# Design review: a nanobody against a Citrobacter monooxygenase

The target was an antibiotic biosynthesis monooxygenase from Citrobacter. Its site was a mostly helical surface bordered by loops and a strand.

Target sequence: MENTQLLVIAHYYSRQGMGDKVNEELRLLAQASRQEPENIAYEFFRSTEDGDRFVIIETYRCEQGLEIHRQTEHFQRIGVGIINPLLERKEVKSFLTHADAPRS

Starting nanobody: QVQLVESGGALVQPGGSLRLSCAASGFSVSDYSMSWYRQAPGKEREWVAAITKKRGIKSYEDSVKGRFTISRDDARNTVYLQMNSLKPEDTAVYYCARWDDNGYTLRTYWGQGTQVTVSS

Predicted starting complex, target first:
Amino acid sequence: MENTQLLVIAHYYSRQGMGDKVNEELRLLAQASRQEPENIAYEFFRSTEDGDRFVIIETYRCEQGLEIHRQTEHFQRIGVGIINPLLERKEVKSFLTHADAPRS
Amino acid sequence: QVQLVESGGALVQPGGSLRLSCAASGFSVSDYSMSWYRQAPGKEREWVAAITKKRGIKSYEDSVKGRFTISRDDARNTVYLQMNSLKPEDTAVYYCARWDDNGYTLRTYWGQGTQVTVSS
């Protein structure tokens, strides 16, 4: 049996000058996303060279974790309803990873 | 062909109301997230309100909460922005937009805009 996890790397390109609002909403989205049963980690980072630019790194217990995340109330309200309109562009990539359990 | 046509912009006094319309063609407004933006002279275009596809979740920029309402009418294939308690700072060209979000990338289609002027 494979022990697979899902790694998600999302690049958010805010509209010029919208980085502060996107940062505020990402804090709320991250807090809610970490409560999802399939979420292992949800971290986001703001570029030090471009305050309108963000990277989000998400890890899920299974391949379906990203789609489950997208169907949540908090993603639809915050991610789609508030953040997307503040973005000029986004790019999301996902990768299946194989986690080896430590042997004791 | 995707097309968005805004209408309803006018000159109004402070405290007045307007309803903007965004007539869509080439797609159904219920299948996409739709939003309103505005651009005042010399400023960047800013988000005002959005309504999500499917669930119809509504969201608003802080300065318009309680005064503006986004809605859609699937039968008329039209998105509305009801603007109440208008202020001089609401003066702008208002744009309707459609969002194509496939979960991995995001593309925006814009209308041509309608002018709203709030002045005594």

All structures and binding changes were computed, and none was confirmed by experiment. Numbering runs sequentially along each chain, without an antibody scheme.

Initially, the binder's CDR2 lay along target Gln71 to Ile82, its framework Tyr37 and Trp47 covered target Pro85, and its CDR3 reached target Arg70, Asn84, Lys90 and Val92. Each candidate was built on and compared with the incumbent, the best design so far.

## The CDR2 and CDR3 contacts

Set against the starting design, Ser59His was indistinguishable in predicted binding and was not kept. Serine had hydrogen-bonded to the target's Gly81 backbone and touched Ile82. In a shifted pose, histidine bonded to the target's Gln71 backbone and met Thr72, Glu73 and Gln76. Binder Tyr37 moved its hydrogen bond from target Pro85 to Val80, so one arrangement apparently replaced another of similar worth.

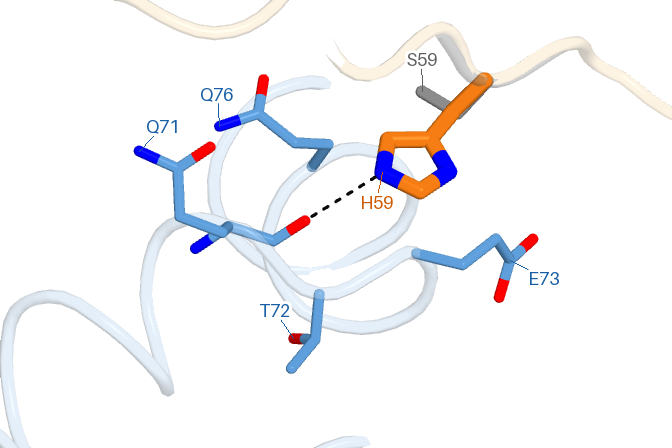
Ser59His near target Gln71, Thr72, Glu73 and Gln76, with the old binder overlaid on the new pose (old side chain gray, new orange, target blue). Throughout, dashed lines are the polar contacts of just the one model drawn; the description keeps to bonds found in a majority of the models.

Lys54Thr/Asp101Ser sharply decreased predicted affinity. Binder Lys54 had made no lasting contact, whereas Asp101 had hydrogen-bonded to target Asn84 and formed a salt bridge with target Lys90. The candidate could not be placed reliably, but losing that charge pair seemed the likelier cause.

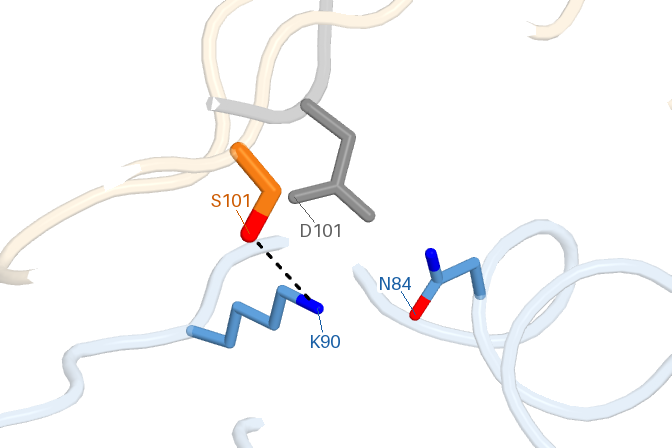
Asp101Ser beside target Asn84 and Lys90.

Ile57Thr/Ser59Gln yielded a much looser binder in the prediction. Isoleucine had rested against target Gln76 and Arg77, and serine had bonded to target Gly81. No dependable pose emerged. Threonine offers less nonpolar surface and glutamine needs more room, so either could have contributed.

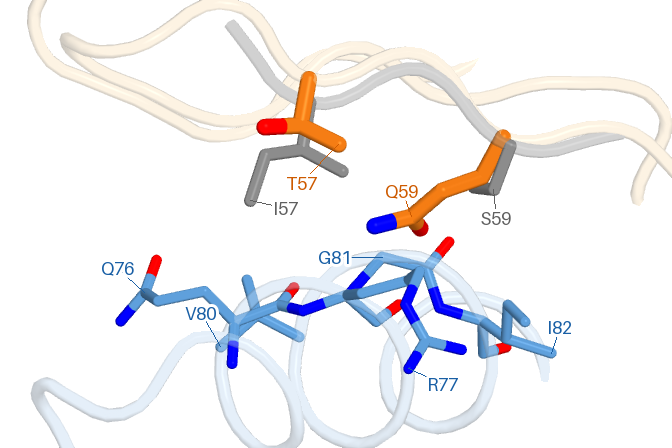
Ile57Thr/Ser59Gln overlaid on the earlier pose, near target Gln76, Arg77, Gly81 and Ile82.

Against the incumbent, Asp101Asn/Tyr104Asp was predicted to lose heavily on binding. The first swap removed the charge facing target Lys90, and the second replaced a ring lying on target Val92 with a carboxylate, which is costly to bury. Both were plausible liabilities, though the pose was uncertain.

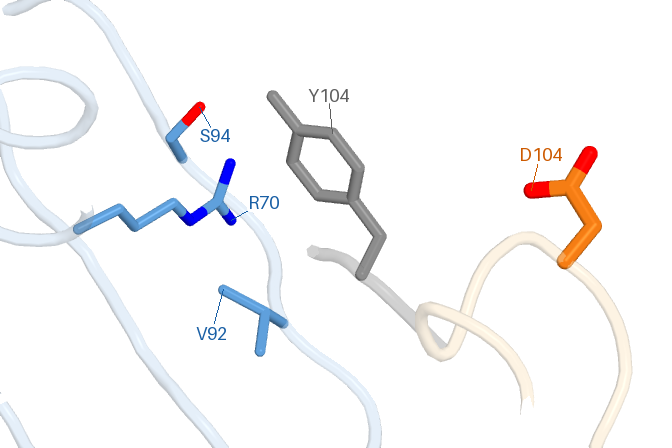
Tyr104Asp overlaid on the earlier pose, near target Arg70, Val92 and Ser94.

## The surface from target Val80 to Pro85

Thr52Asp/Trp99Ser was flagged for a predicted affinity loss. Threonine had contacted target Val80, and tryptophan had covered target Asn84 and Pro85. A charge beside nonpolar valine may have been unfavorable, but the swaps were not separated and the modelled placement was unreliable.

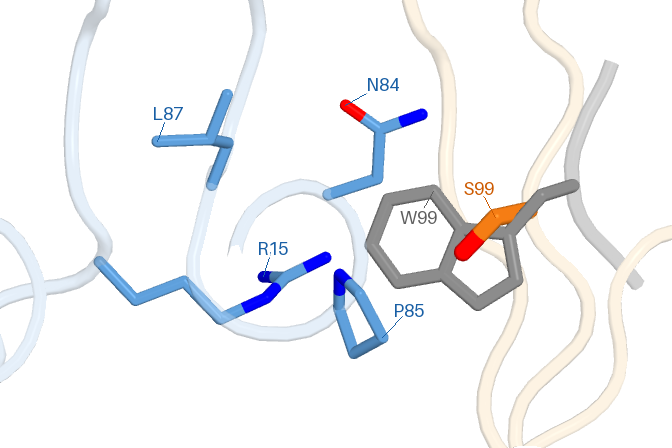
Trp99Ser among target Arg15, Asn84, Pro85 and Leu87.

Compared with the incumbent, Ala50Lys/Ser59Gln was far inferior in computed binding. Alanine had only grazed target Gly81 and Pro85, and serine had bonded to that glycine's backbone. Longer side chains may have crowded this close approach, although no trustworthy pose was available to show it.

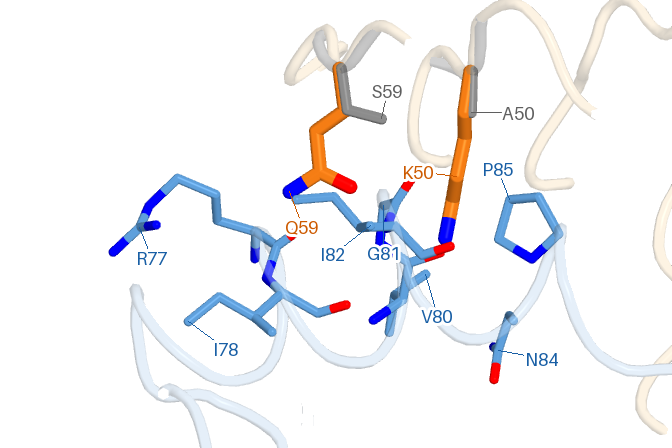
Ala50Lys/Ser59Gln overlaid on the earlier pose, near target Val80, Gly81, Ile82 and Pro85.

Trp99Thr greatly increased predicted affinity, and this candidate became the incumbent. Tryptophan's packing against target Asn84 and Pro85 disappeared, and threonine made no persistent contact, so contacts alone did not explain the gain. The bulky indole may have hindered the seating of neighboring residues. In hindsight, this cast suspicion on Thr52Asp in the earlier pair.

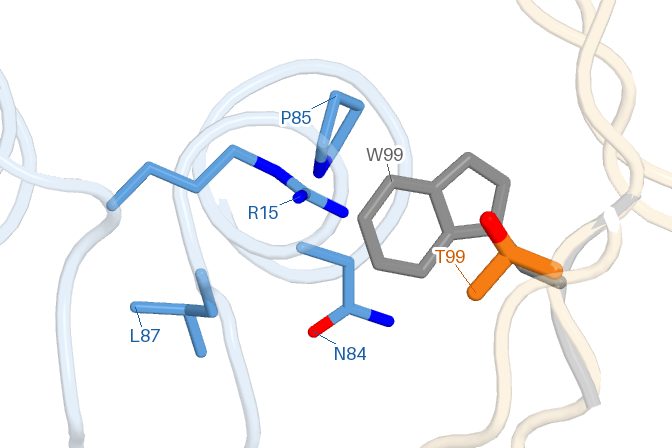
Trp99Thr among target Arg15, Asn84, Pro85 and Leu87.

## The helix around target Gln76 and the strand edge

Lys54Ile/Ile57Phe yielded a tighter predicted binder, and both swaps joined Thr99 in the incumbent. Unlike lysine, Ile54 lay against target Gln76. Phe57 kept the contacts with target Gln76 and Arg77 and added Glu73, which binder Arg55 now also touched, while binder Trp47 left target Ile82. Nonpolar groups probably suited the carbon-rich stems of these polar helix residues, though neither swap could be credited alone.

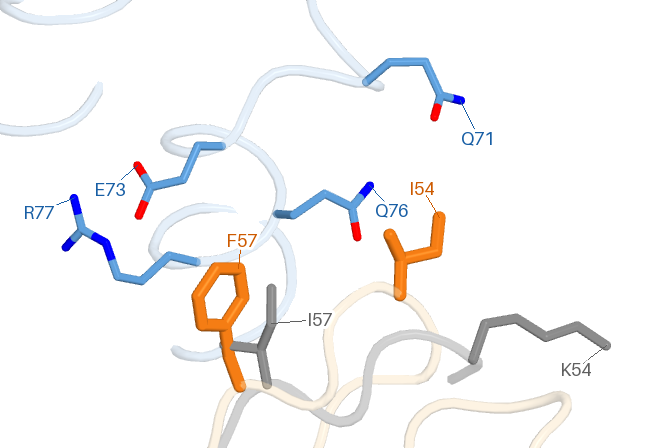
Lys54Ile/Ile57Phe beside target Gln71, Glu73, Gln76 and Arg77.

Phe57Val/Tyr104His lost to the new incumbent by a wide margin in modelled binding. Valine reached only target Arg77, and binder Arg55 lost target Glu73. Histidine preserved the backbone pairing with target Val92 but exchanged tyrosine's packing for another hydrogen bond there. Reduced coverage of the helix was a plausible cause.

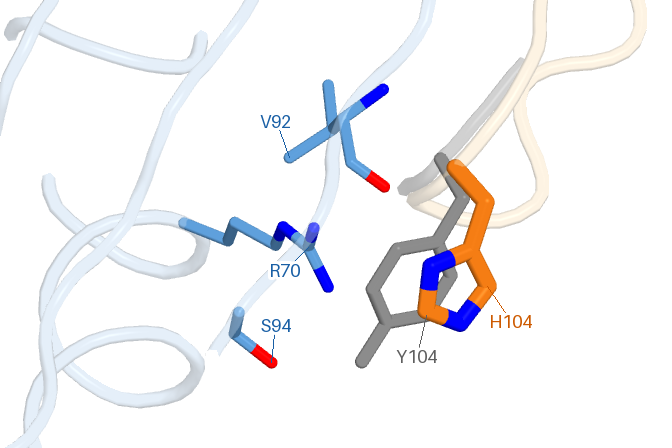
Tyr104His beside target Arg70, Val92 and Ser94.

Arg55Tyr/Thr105Tyr registered as roughly neutral for predicted affinity and was dropped. Tyr55 kept arginine's contact with target Glu73 and added Gln76, while binder position 105 still only brushed target Lys90. Binder Asp101 gained a salt bridge and hydrogen bond to target Arg70, but binder Tyr104 lost its packing on target Val92. These changes may have cancelled out.

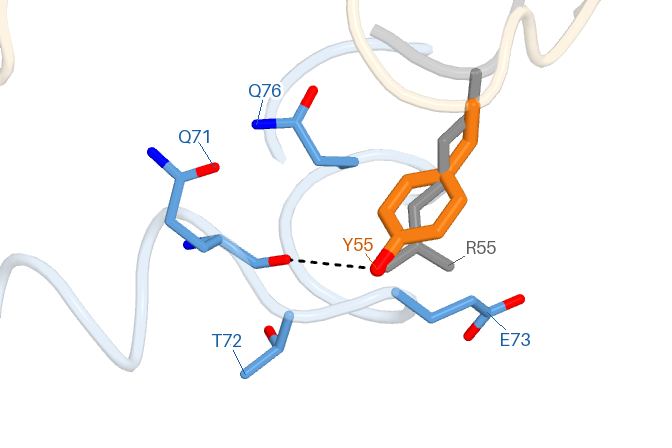
Arg55Tyr beside target Gln71, Thr72, Glu73 and Gln76.

## CDR2 along the helical face

Set against the incumbent, Ser59Asn was inferior in predicted binding. Asparagine retained the hydrogen bond to target Gly81 and added packing on that residue and Ile82. The extra contact did not help, perhaps because the larger amide was harder to bury in this pose.

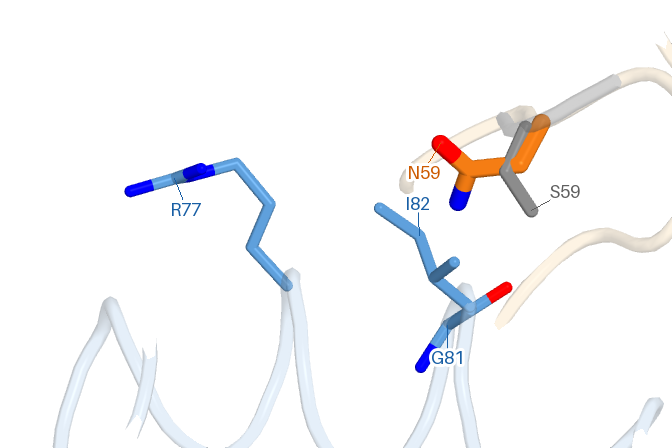
Ser59Asn beside target Arg77, Gly81 and Ile82.

Phe57Ser/Ser59Asn steeply decreased computed affinity. Ser57 gave up the ring's contacts with target Glu73, Gln76 and Arg77, and Asn59 merely skimmed target Ile82, without the Gly81 bond. Binder Glu44, Thr52 and Arg55 also lost target Gln16, Val80 and Glu73, respectively. Since the drop exceeded that of Ser59Asn alone, the ring probably helped seat the loop.

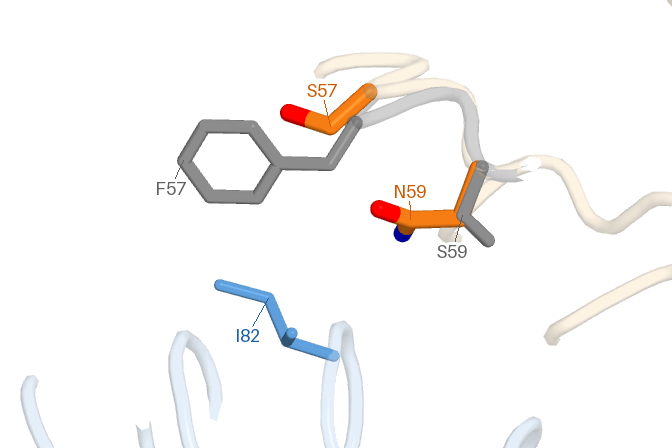
Phe57Ser/Ser59Asn near target Ile82, with the old binder overlaid on the new pose.

Ala50Phe yielded a far looser modelled binder. Where alanine had scarcely reached the target, phenylalanine pressed on its Val80, Gly81 and Pro85. Binder Tyr37 lost its hydrogen bond to target Pro85, and binder Glu44 and Trp110 parted from target Gln16 and Arg15. The ring apparently wedged the framework away.

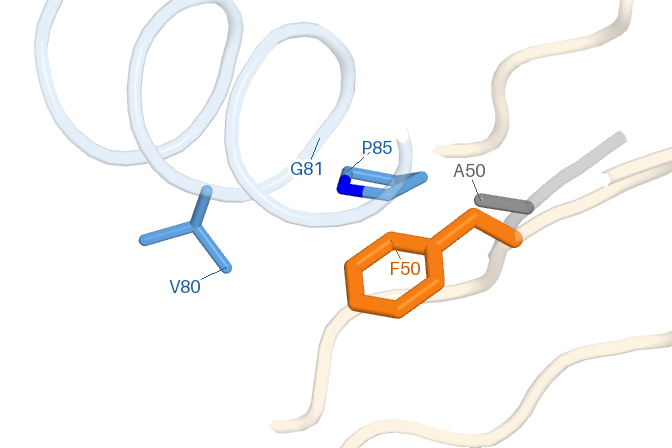
Ala50Phe beside target Val80, Gly81 and Pro85.

Ile54Trp was predicted to tie with the incumbent, so isoleucine stayed. Tryptophan kept target Gln76 and added Glu73, but binder Phe57 lost both and binder Arg55 lost the latter. The indole seemed to take over surface its neighbors had already covered.

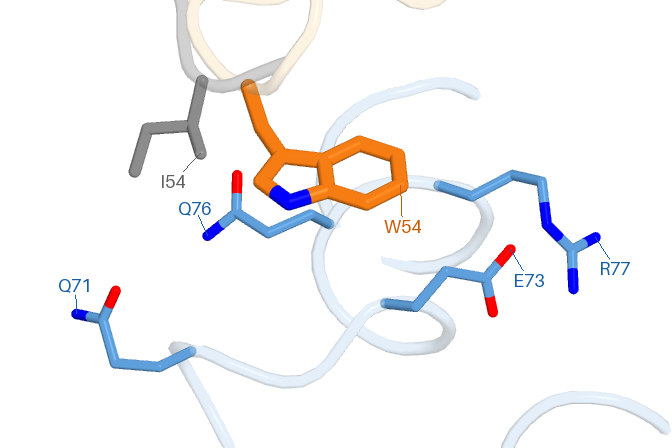
Ile54Trp beside target Gln71, Glu73, Gln76 and Arg77.

## CDR3 around target Lys90 and Val92

Arg55Lys/Asp101Tyr was flagged for a large predicted affinity loss. Lysine hardly reached target Glu73, where arginine had rested. Tyrosine lay against target Phe75 and Lys90 but forfeited aspartate's salt bridge and its hydrogen bond to target Asn84. Binder Glu44 and Leu106 also lost target Gln16 and Leu87. Packing seemed a poor substitute for the charge pair, although that swap was not isolated.

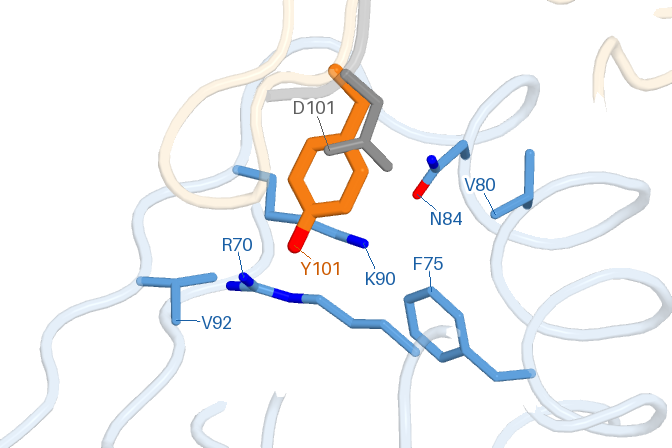
Asp101Tyr among target Arg70, Phe75, Asn84 and Lys90.

Compared with the incumbent, Thr99Leu/Tyr104Ile was superior in predicted binding, and both swaps were kept. Leucine reached target Pro85, which threonine had not held, and binder Thr108 gained a hydrogen bond to target Arg15. Isoleucine retained the backbone pairing with target Val92 without tyrosine's packing. Leucine may have supplied nonpolar contact without tryptophan's bulk, but each swap's share remained unknown.

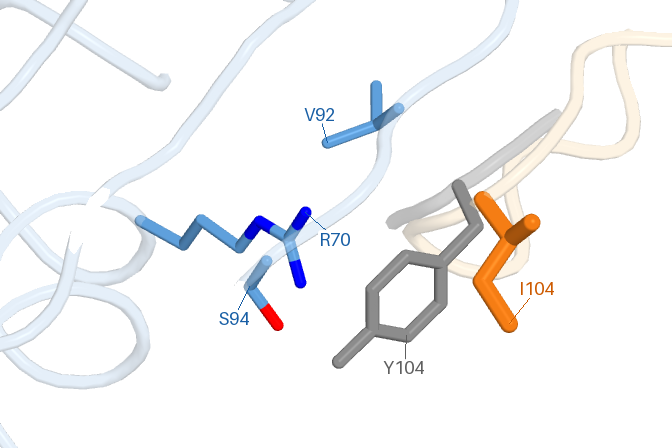
Tyr104Ile beside target Arg70, Val92 and Ser94.

## The whole interface

The best design carried Lys54Ile/Ile57Phe/Trp99Leu/Tyr104Ile. It was predicted to bind far better than the start, with a confidently modelled interface.

Final nanobody: QVQLVESGGALVQPGGSLRLSCAASGFSVSDYSMSWYRQAPGKEREWVAAITKIRGFKSYEDSVKGRFTISRDDARNTVYLQMNSLKPEDTAVYYCARLDDNGITLRTYWGQGTQVTVSS

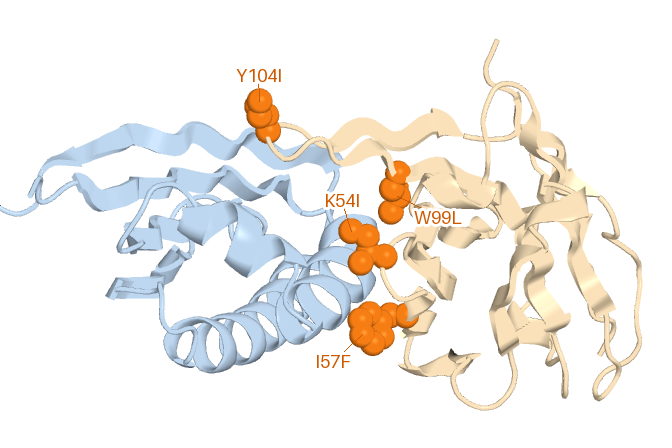
The final complex, with the target pale blue, the binder pale orange and side chains differing from the start as orange spheres.

Along the target's Glu73, Gln76 and Arg77, the predictions favored nonpolar cover from binder Ile54 and Phe57. Further aromatics at binder positions 54 or 55 brought no evident gain, and every candidate that shrank position 57 fared much worse, always alongside another swap.

Around target Gly81 and Pro85, they favored small binder residues, Ala50 and Ser59, with Thr52 and framework Tyr37 and Trp47 supplying close contact. Binder position 99 did best with a moderate side chain, leucine or threonine.

At the strand, they favored binder Asp101 facing target Asn84 and Lys90, with binder Leu106 packed alongside. Binder position 104 paired with target Val92 through its backbone and needed no ring. The choices to avoid were bulk at binder position 50, amides at 59, tryptophan at 99 and, on the evidence of paired swaps, loss of the negative charge at 101.